# Side-chain swaps in a nanobody directed at ectoine synthase

The site considered here on bacterial ectoine synthase posed a problem of mixed chemistry. Its strands and loops set methionine, isoleucine, leucine and phenylalanine among glutamines and charged residues, so a binder had to cover nonpolar surface without stranding polar groups away from water.

Target sequence: MEAFTIFQQIDNGAVHYKDHSDSLPGIKWMKHPSFHGIHLKHMIRGKDTGHIFSSHLVKIGPGCCLEMHCHENHLELHEVIEGDGFCQLIENRFDYRPGKMAVIPEKESHLVQAGGNGLILLAKFFPAML

Starting nanobody (VHH): QVQLQESGGGLVQAGDSLRLSCAASGRTFSILFMGWFRQAPGKEREFVAGIPVKSGITHYADFVKGRFTISRDNVKNTVYLQMNSLKPEDTAVYYCAALARLPGSSTGNIGYYWGQGTQVTVSS

This is the structural model for those sequences.
């Protein structure tokens, strides 16, 4: 019997707050509105943090790309959980593999390209995106 | 597969304006971002201005301080750099750059294509 991956442990877990908990299996994966092969799970929303931050699972299919975009009013933190690929900024490229962390400034155009194993990352936004 | 041709460089005096243009040819549907970098003698190449093809949100290096404006003609696949209030420090070879998906079998091959460069010289 194989142990559950860190991704599976997160996706099948819960978010705990002082007075309640949110079960993550009960939260549906949503197709990204603009980009093919990208799915999002909105785990922690602004309403739960006084709008200070939000946190999302991002699943990028093999060879799929979270195409070039920026977030005008949000600092973004990427934490790579699984897979391989890279993040391309205007002047910089960060190779993505499990354990990689990257901070994306507001207004910085960037893309995230998954390699052959796809990519799963946490994306956190300050202030909250949703 | 993408070829870039710059034009519009030259010799001008401090305070003058120049307009650079860069036309992309041989293009596939893979160009993601177009812009300008520059390299002065003895210095590393540095970003000047750029524009993502889809969003159109312009980007400028801090040293530009509102003096340069980038624009793109989607029909012609051409980017323009309007350079106003030029200073001797702006003297450099200016390179058009396009960030594009590279041809090949590898998933996610993305890289810059570069023009040959156009010389801008600003005398005091």
């Amino acid at each position: 019997m194989e142990a559950f991956t860190i991704f599976q442990q997160i996706d099948n877990g819960a978010v705990h707050y002082k007075d309640h908990s949110d079960s993550l299996p009960g939260i549906k994966w949503m197709k990204h509105p603009s980009f093919h092969g990208i799915h999002l799970k909105h785990m922690i929303r602004g309403k739960d943090t006084g709008h200070i931050f939000s946190s999302h699972l991002v699943k990028i299919g093999p060879g799929c790309c979270l195409e070039m975009h920026c977030h005008e009013n949000h600092l973004e933190l990427h934490e790579v959980i699984e897979g391989d690929g890279f993040c391309q900024l205007i002047e910089n490229r960060f190779d993505y593999r499990p354990g990689k962390m990257a901070v994306i400034p507001e207004k910085e155009s960037h893309l995230v390209q998954a390699g052959g194993n796809g990519l799963i990352l946490l994306a956190k936004f300050f202030p909250a995106m949703l | 597969q993408v070829q870039l041709q710059e034009s519009g460089g030259g010799l001008v005096q401090a305070g003058d304006s120049l307009r650079l243009s860069c036309a992309a040819s041989g293009r596939t549907f893979s160009i993601l971002f177009m812009g300008w970098f520059r390299q002065a003698p003895g210095k590393e190449r540095e970003f000047v201005a750029g524009i993502p093809v889809k969003s159109g949100i312009t980007h400028y290096a801090d040293f530009v301080k509102g003096r340069f404006t980038i624009s793109r003609d989607n029909v012609k696949n051409t980017v323009y750099l309007q350079m106003n209030s030029l200073k001797p420090e702006d003297t450099a070879v200016y390179y058009c750059a396009a960030l594009a998906r590279l041809p090949g079998s590898s998933t996610g091959n993305i890289g810059y294509y570069w023009g040959q460069g156009t010389q801008v010289t600003v005398s005091s």

Residues were numbered sequentially along each chain, not by an antibody scheme. All structures were predicted, and every outcome came from scoring their interfaces, not from measurement. Each design was made from, and compared with, the best one so far, called the reference.

## L99G

In the starting nanobody, L99 of CDR3 lay against the target's Q88. Swapping it for glycine was predicted to be neutral, and the reference was kept. G99 made no stable contact, but the binder's F33 now reached target Q88, its P52 met target I90, and its H59 gained a hydrogen bond to the backbone of target S109. These adjustments may have offset the missing side chain.

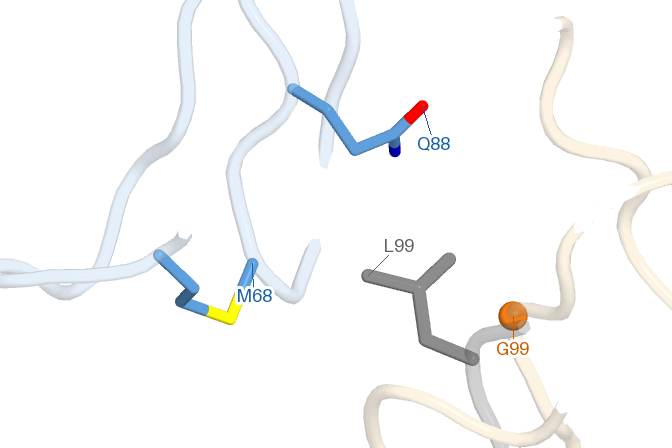
The L99G swap near target M68 and Q88, with the old side chain in gray, the new residue in orange and the target's residues in blue. Only one of the repeated predictions is pictured each time, with dashes for its possible hydrogen bonds; only those that persist from model to model count as bonds in the text.

## I110Y

I110, also in CDR3, rested on target F86 and L111 and formed a backbone hydrogen bond with R93. The design with tyrosine here scored far below the reference and was set aside. Its placement on the target was too uncertain to yield contacts. A long ring with a polar tip plausibly fitted poorly on a patch that had accommodated a compact aliphatic group.

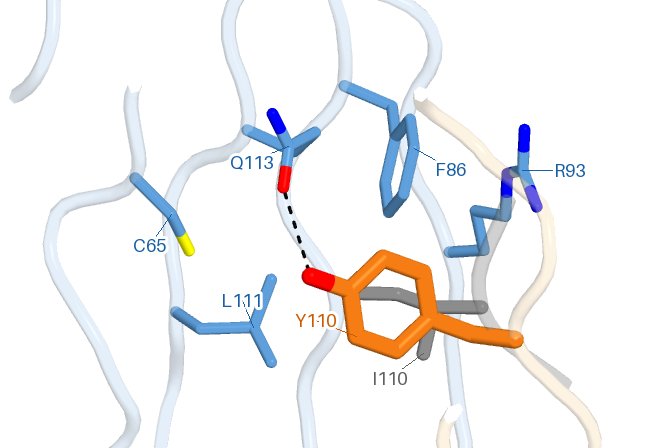
The I110Y swap among target C65, F86, R93, L111 and Q113.

## F33H+I110V

This design put histidine in place of CDR1 residue F33, which covered target M68 and I90, and shortened I110, over target F86 and L111, to valine. The pair was predicted to be highly damaging and was not retained. No reliable binding geometry emerged. Both swaps reduced nonpolar surface, but either could have been responsible.

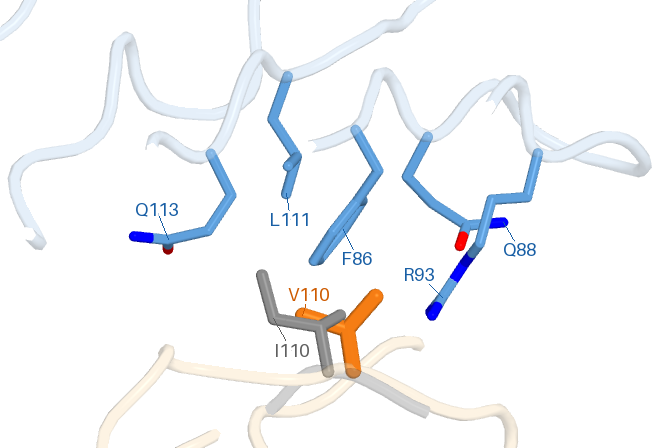
The I110V swap with target F86, Q88, R93, L111 and Q113.

## L32F

L32 of CDR1 only grazed the target's M68 and L111. Phenylalanine in its place was predicted to be beneficial, and this design became the reference. F32 settled against target E67, M68 and L111, while the binder's L99 gained contact with M68. The larger ring probably filled space that leucine had left open.

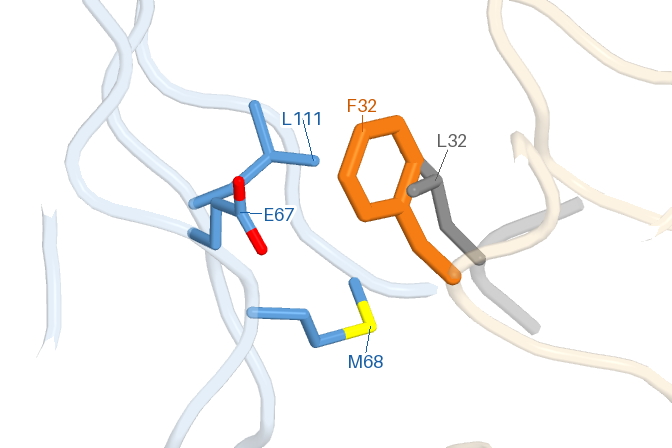
The L32F swap beside target E67, M68 and L111.

## Y112L

Y112 of CDR3 formed a hydrogen bond to the backbone of target I90. With leucine there, the design scored far below the reference, so tyrosine stayed. The complex could not be modelled with confidence. A leucine side chain offers neither a ring nor a hydrogen-bonding group, and the swap may have removed an anchor for the loop.

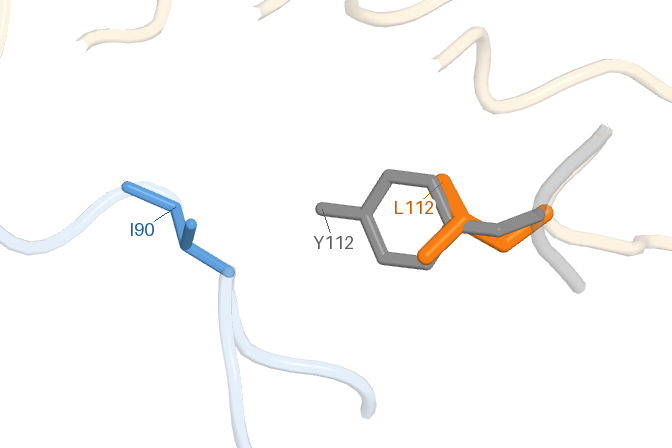
The Y112L variant laid onto the earlier design's pose, next to target I90.

## Y112W

The same tyrosine, with its bond to the target's I90 backbone, was next exchanged for tryptophan. This swap was predicted to be harmful and was also dropped. W112 merely brushed target Q88 and I90, and the hydrogen bond was gone. Taken with the larger penalty for leucine, this suggested that an aromatic ring preserved part of tyrosine's role but could not replace its particular bonding geometry.

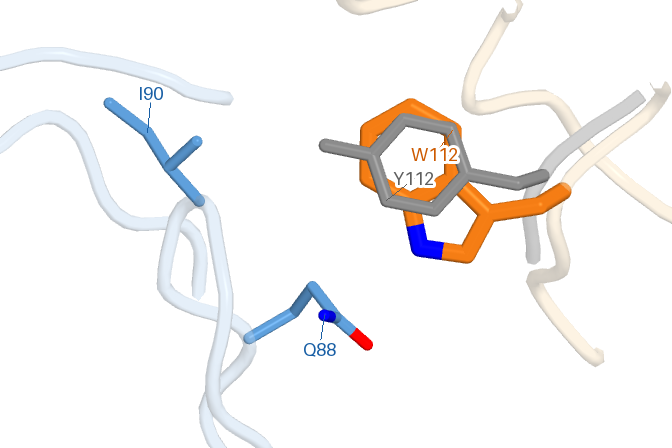
The Y112W swap near target Q88 and I90.

## K54R+G108V

Arginine replaced K54 of CDR2, which formed a salt bridge with target E67, and valine replaced G108 of CDR3, which scarcely reached target F86 and Q113. Together they were predicted to be advantageous, and both joined F32 in the new reference.

R54 lay against target F35 instead of pairing with E67, and V108 pressed on target Q113. The binder's L99 lost its contact with target M68. Arginine's flat guanidinium group often suits an aromatic neighbour, and valine supplies surface that glycine lacks, but the gain could not be assigned to either swap alone.

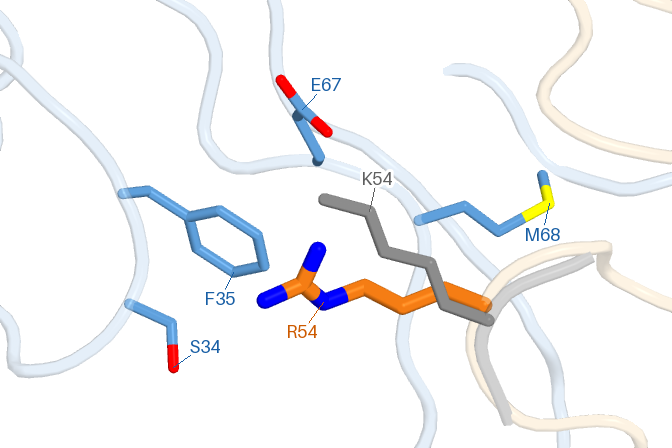
The K54R swap with target S34, F35, E67 and M68.

## L99A

The binder's L99, still in contact with target Q88, was trimmed to alanine. The change was predicted to be strongly deleterious, and leucine was kept. The model gave no dependable arrangement of the two proteins. Lost bulk alone could not explain this, since the smaller glycine had been tolerated. The intervening swaps or glycine's flexibility may have mattered, but the contacts left the question open.

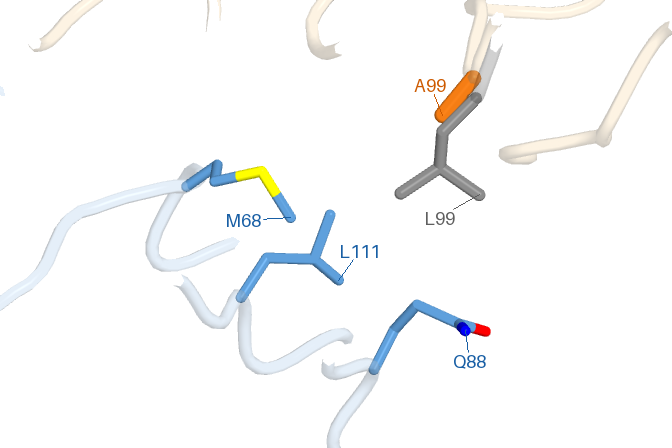
The L99A variant laid onto the earlier design's pose, with target M68, Q88 and L111.

## F32I

F32 of CDR1 spanned target E67, M68 and L111. A design with isoleucine there scored about level with the reference and did not displace it. I32 held on to M68 and L111 but not E67, which formed a salt bridge with the binder's R101, as it had in the starting complex. Covering the nonpolar residues therefore seemed not to require a ring, although the salt bridge may have compensated for some loss.

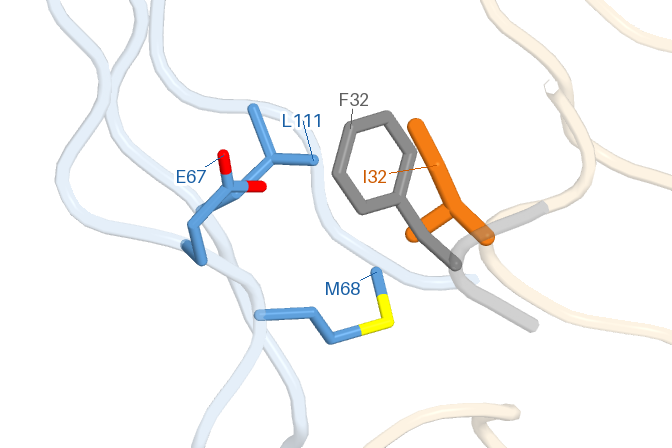
The F32I swap beside target E67, M68 and L111.

## F32N+H59Y

Here the binder's F32, over target E67, M68 and L111, became asparagine. Tyrosine also replaced H59 of CDR2, which touched target I90 and S109 and hydrogen-bonded to the latter. The design scored far below the reference and was discarded. Its contacts could not be reliably determined. A small amide may have suited the nonpolar patch poorly, or tyrosine may have been too long to keep the bond to S109; the two effects were not separated.

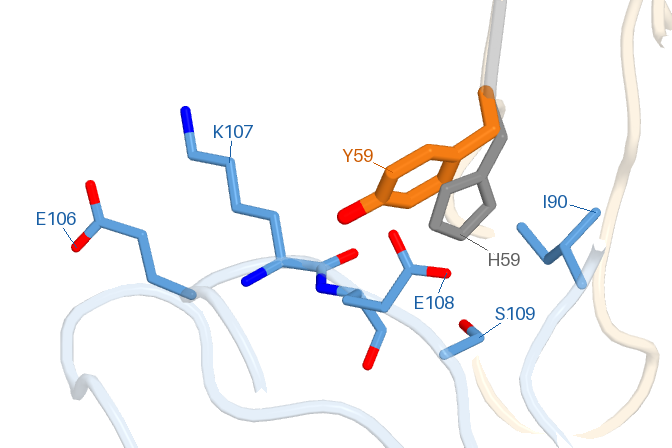
The H59Y swap laid onto the earlier design's pose, with target I90, E106, K107, E108 and S109.

## V108I

V108 of CDR3, which leaned on target Q113, was lengthened to isoleucine. The swap was predicted to be harmless but brought no clear gain, so valine remained. I108 met the same glutamine, and its extra carbon apparently found little more to cover.

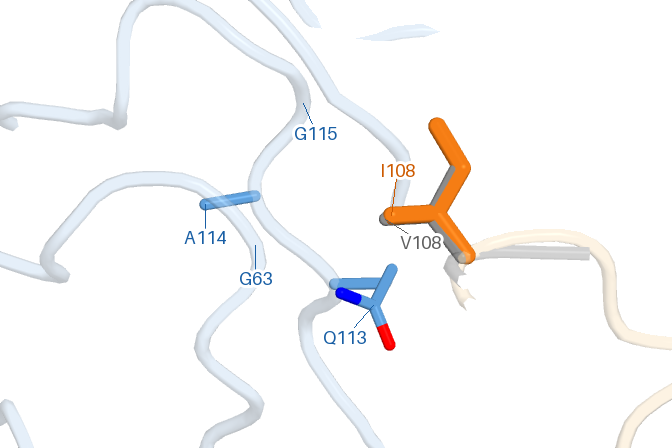
The V108I swap near target G63, Q113, A114 and G115.

## R101N

In the reference, R101 of CDR3 hydrogen-bonded to target Q113. Asparagine at this position was predicted to be very harmful and was not adopted. N101 had no persistent partner on the target, although the binder's L99 regained contact with target M68. Asparagine can form hydrogen bonds, but it was probably too short to span the distance that arginine had bridged.

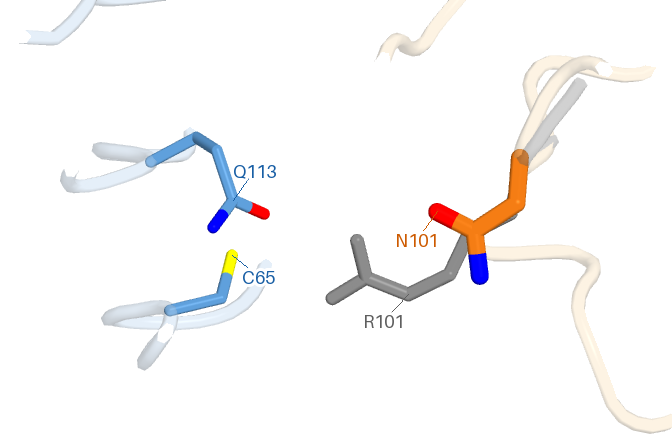
The R101N swap with target C65 and Q113.

## L99D

Aspartate was introduced at binder position 99, where leucine adjoined target Q88. This design fell far below the reference in score, leaving L99 in place. No trustworthy model of the complex resulted. Partly burying a charge near the target's M68 and L111 could have been costly, although the similar outcome with alanine showed that charge need not have been the cause.

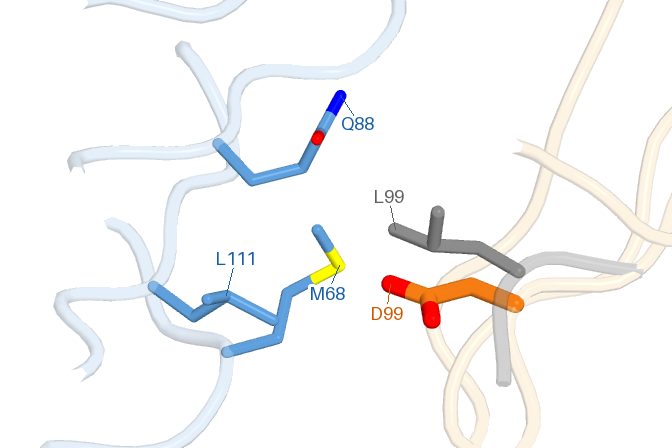
The L99D variant laid onto the earlier design's pose, near target M68, Q88 and L111.

## I57N+H59T

Two CDR2 residues changed together. I57, then only skimming target C70 and E72, became asparagine, and H59, lying on target I90 and bonded to S109, became threonine. The combination was predicted to be severely damaging, and neither swap was carried forward. The nanobody's position on the target was left unresolved. Threonine may have fallen short of S109, and asparagine removed nonpolar surface near C70, but their separate shares were unknown.

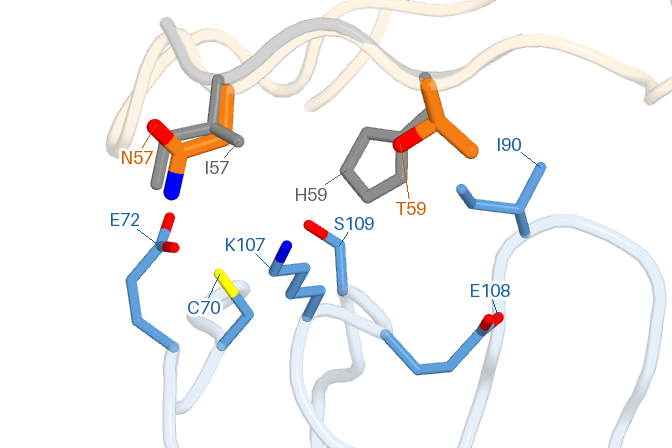
The I57N+H59T variant laid onto the earlier design's pose, with target C70, E72, I90, K107, E108 and S109.

## P52V

P52 of CDR2 sat against target M68. Exchanging it for valine was predicted to be helpful, and the design became the reference. V52 kept the methionine contact, and the binder's I57 now rested properly on target C70. Removing proline's backbone constraint may have let the loop settle closer while keeping a small nonpolar group on M68.

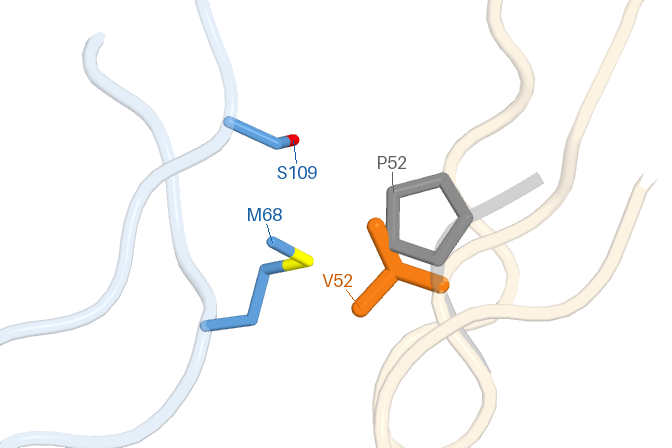
The P52V swap beside target M68 and S109.

## L32F+P52V+K54R+G108V and the preferences of the site

The best design carried these four swaps and scored far above the starting nanobody, with a confidently predicted interface.

Final sequence: QVQLQESGGGLVQAGDSLRLSCAASGRTFSIFFMGWFRQAPGKEREFVAGIVVRSGITHYADFVKGRFTISRDNVKNTVYLQMNSLKPEDTAVYYCAALARLPGSSTVNIGYYWGQGTQVTVSS

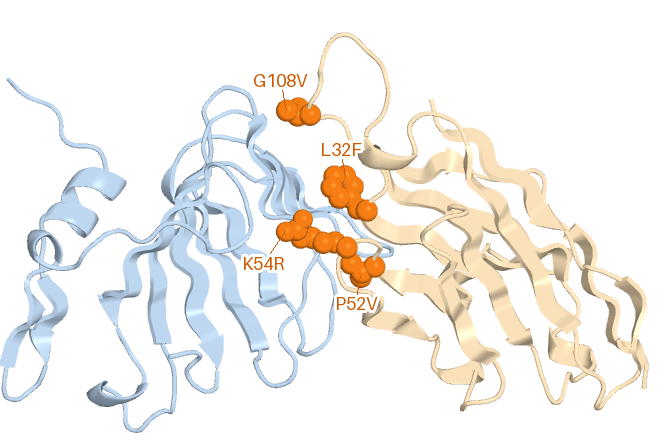
The whole final complex, with the target in pale blue, the binder in pale orange and the side chains that differ from the start as orange spheres.

The predictions favored nonpolar cover for the target's M68, F86, I90 and L111, supplied by the binder's F32, F33, V52, I110 and framework residue F47. Position 32 accepted phenylalanine or isoleucine, and position 52 did better with valine than with proline. Arginine at 54, facing target F35, and valine at 108, facing target Q113, were favored as a pair, with isoleucine an equivalent choice at 108.

Around this packing, the models favored side chains able to reach specific polar partners: arginine at 101 for target Q113, tyrosine at 112 for the target's I90 backbone, and probably histidine at 59 for target S109, although H59 was never changed alone. They disfavored tyrosine at 110, asparagine at 101, and leucine or tryptophan at 112. Leucine was the safest choice at 99, where glycine was tolerated in the starting nanobody but alanine and aspartate later scored poorly. Designs that made position 32, 33 or 57 more polar also fared badly, though always alongside a second swap, so the predictions tentatively favored keeping those positions hydrophobic.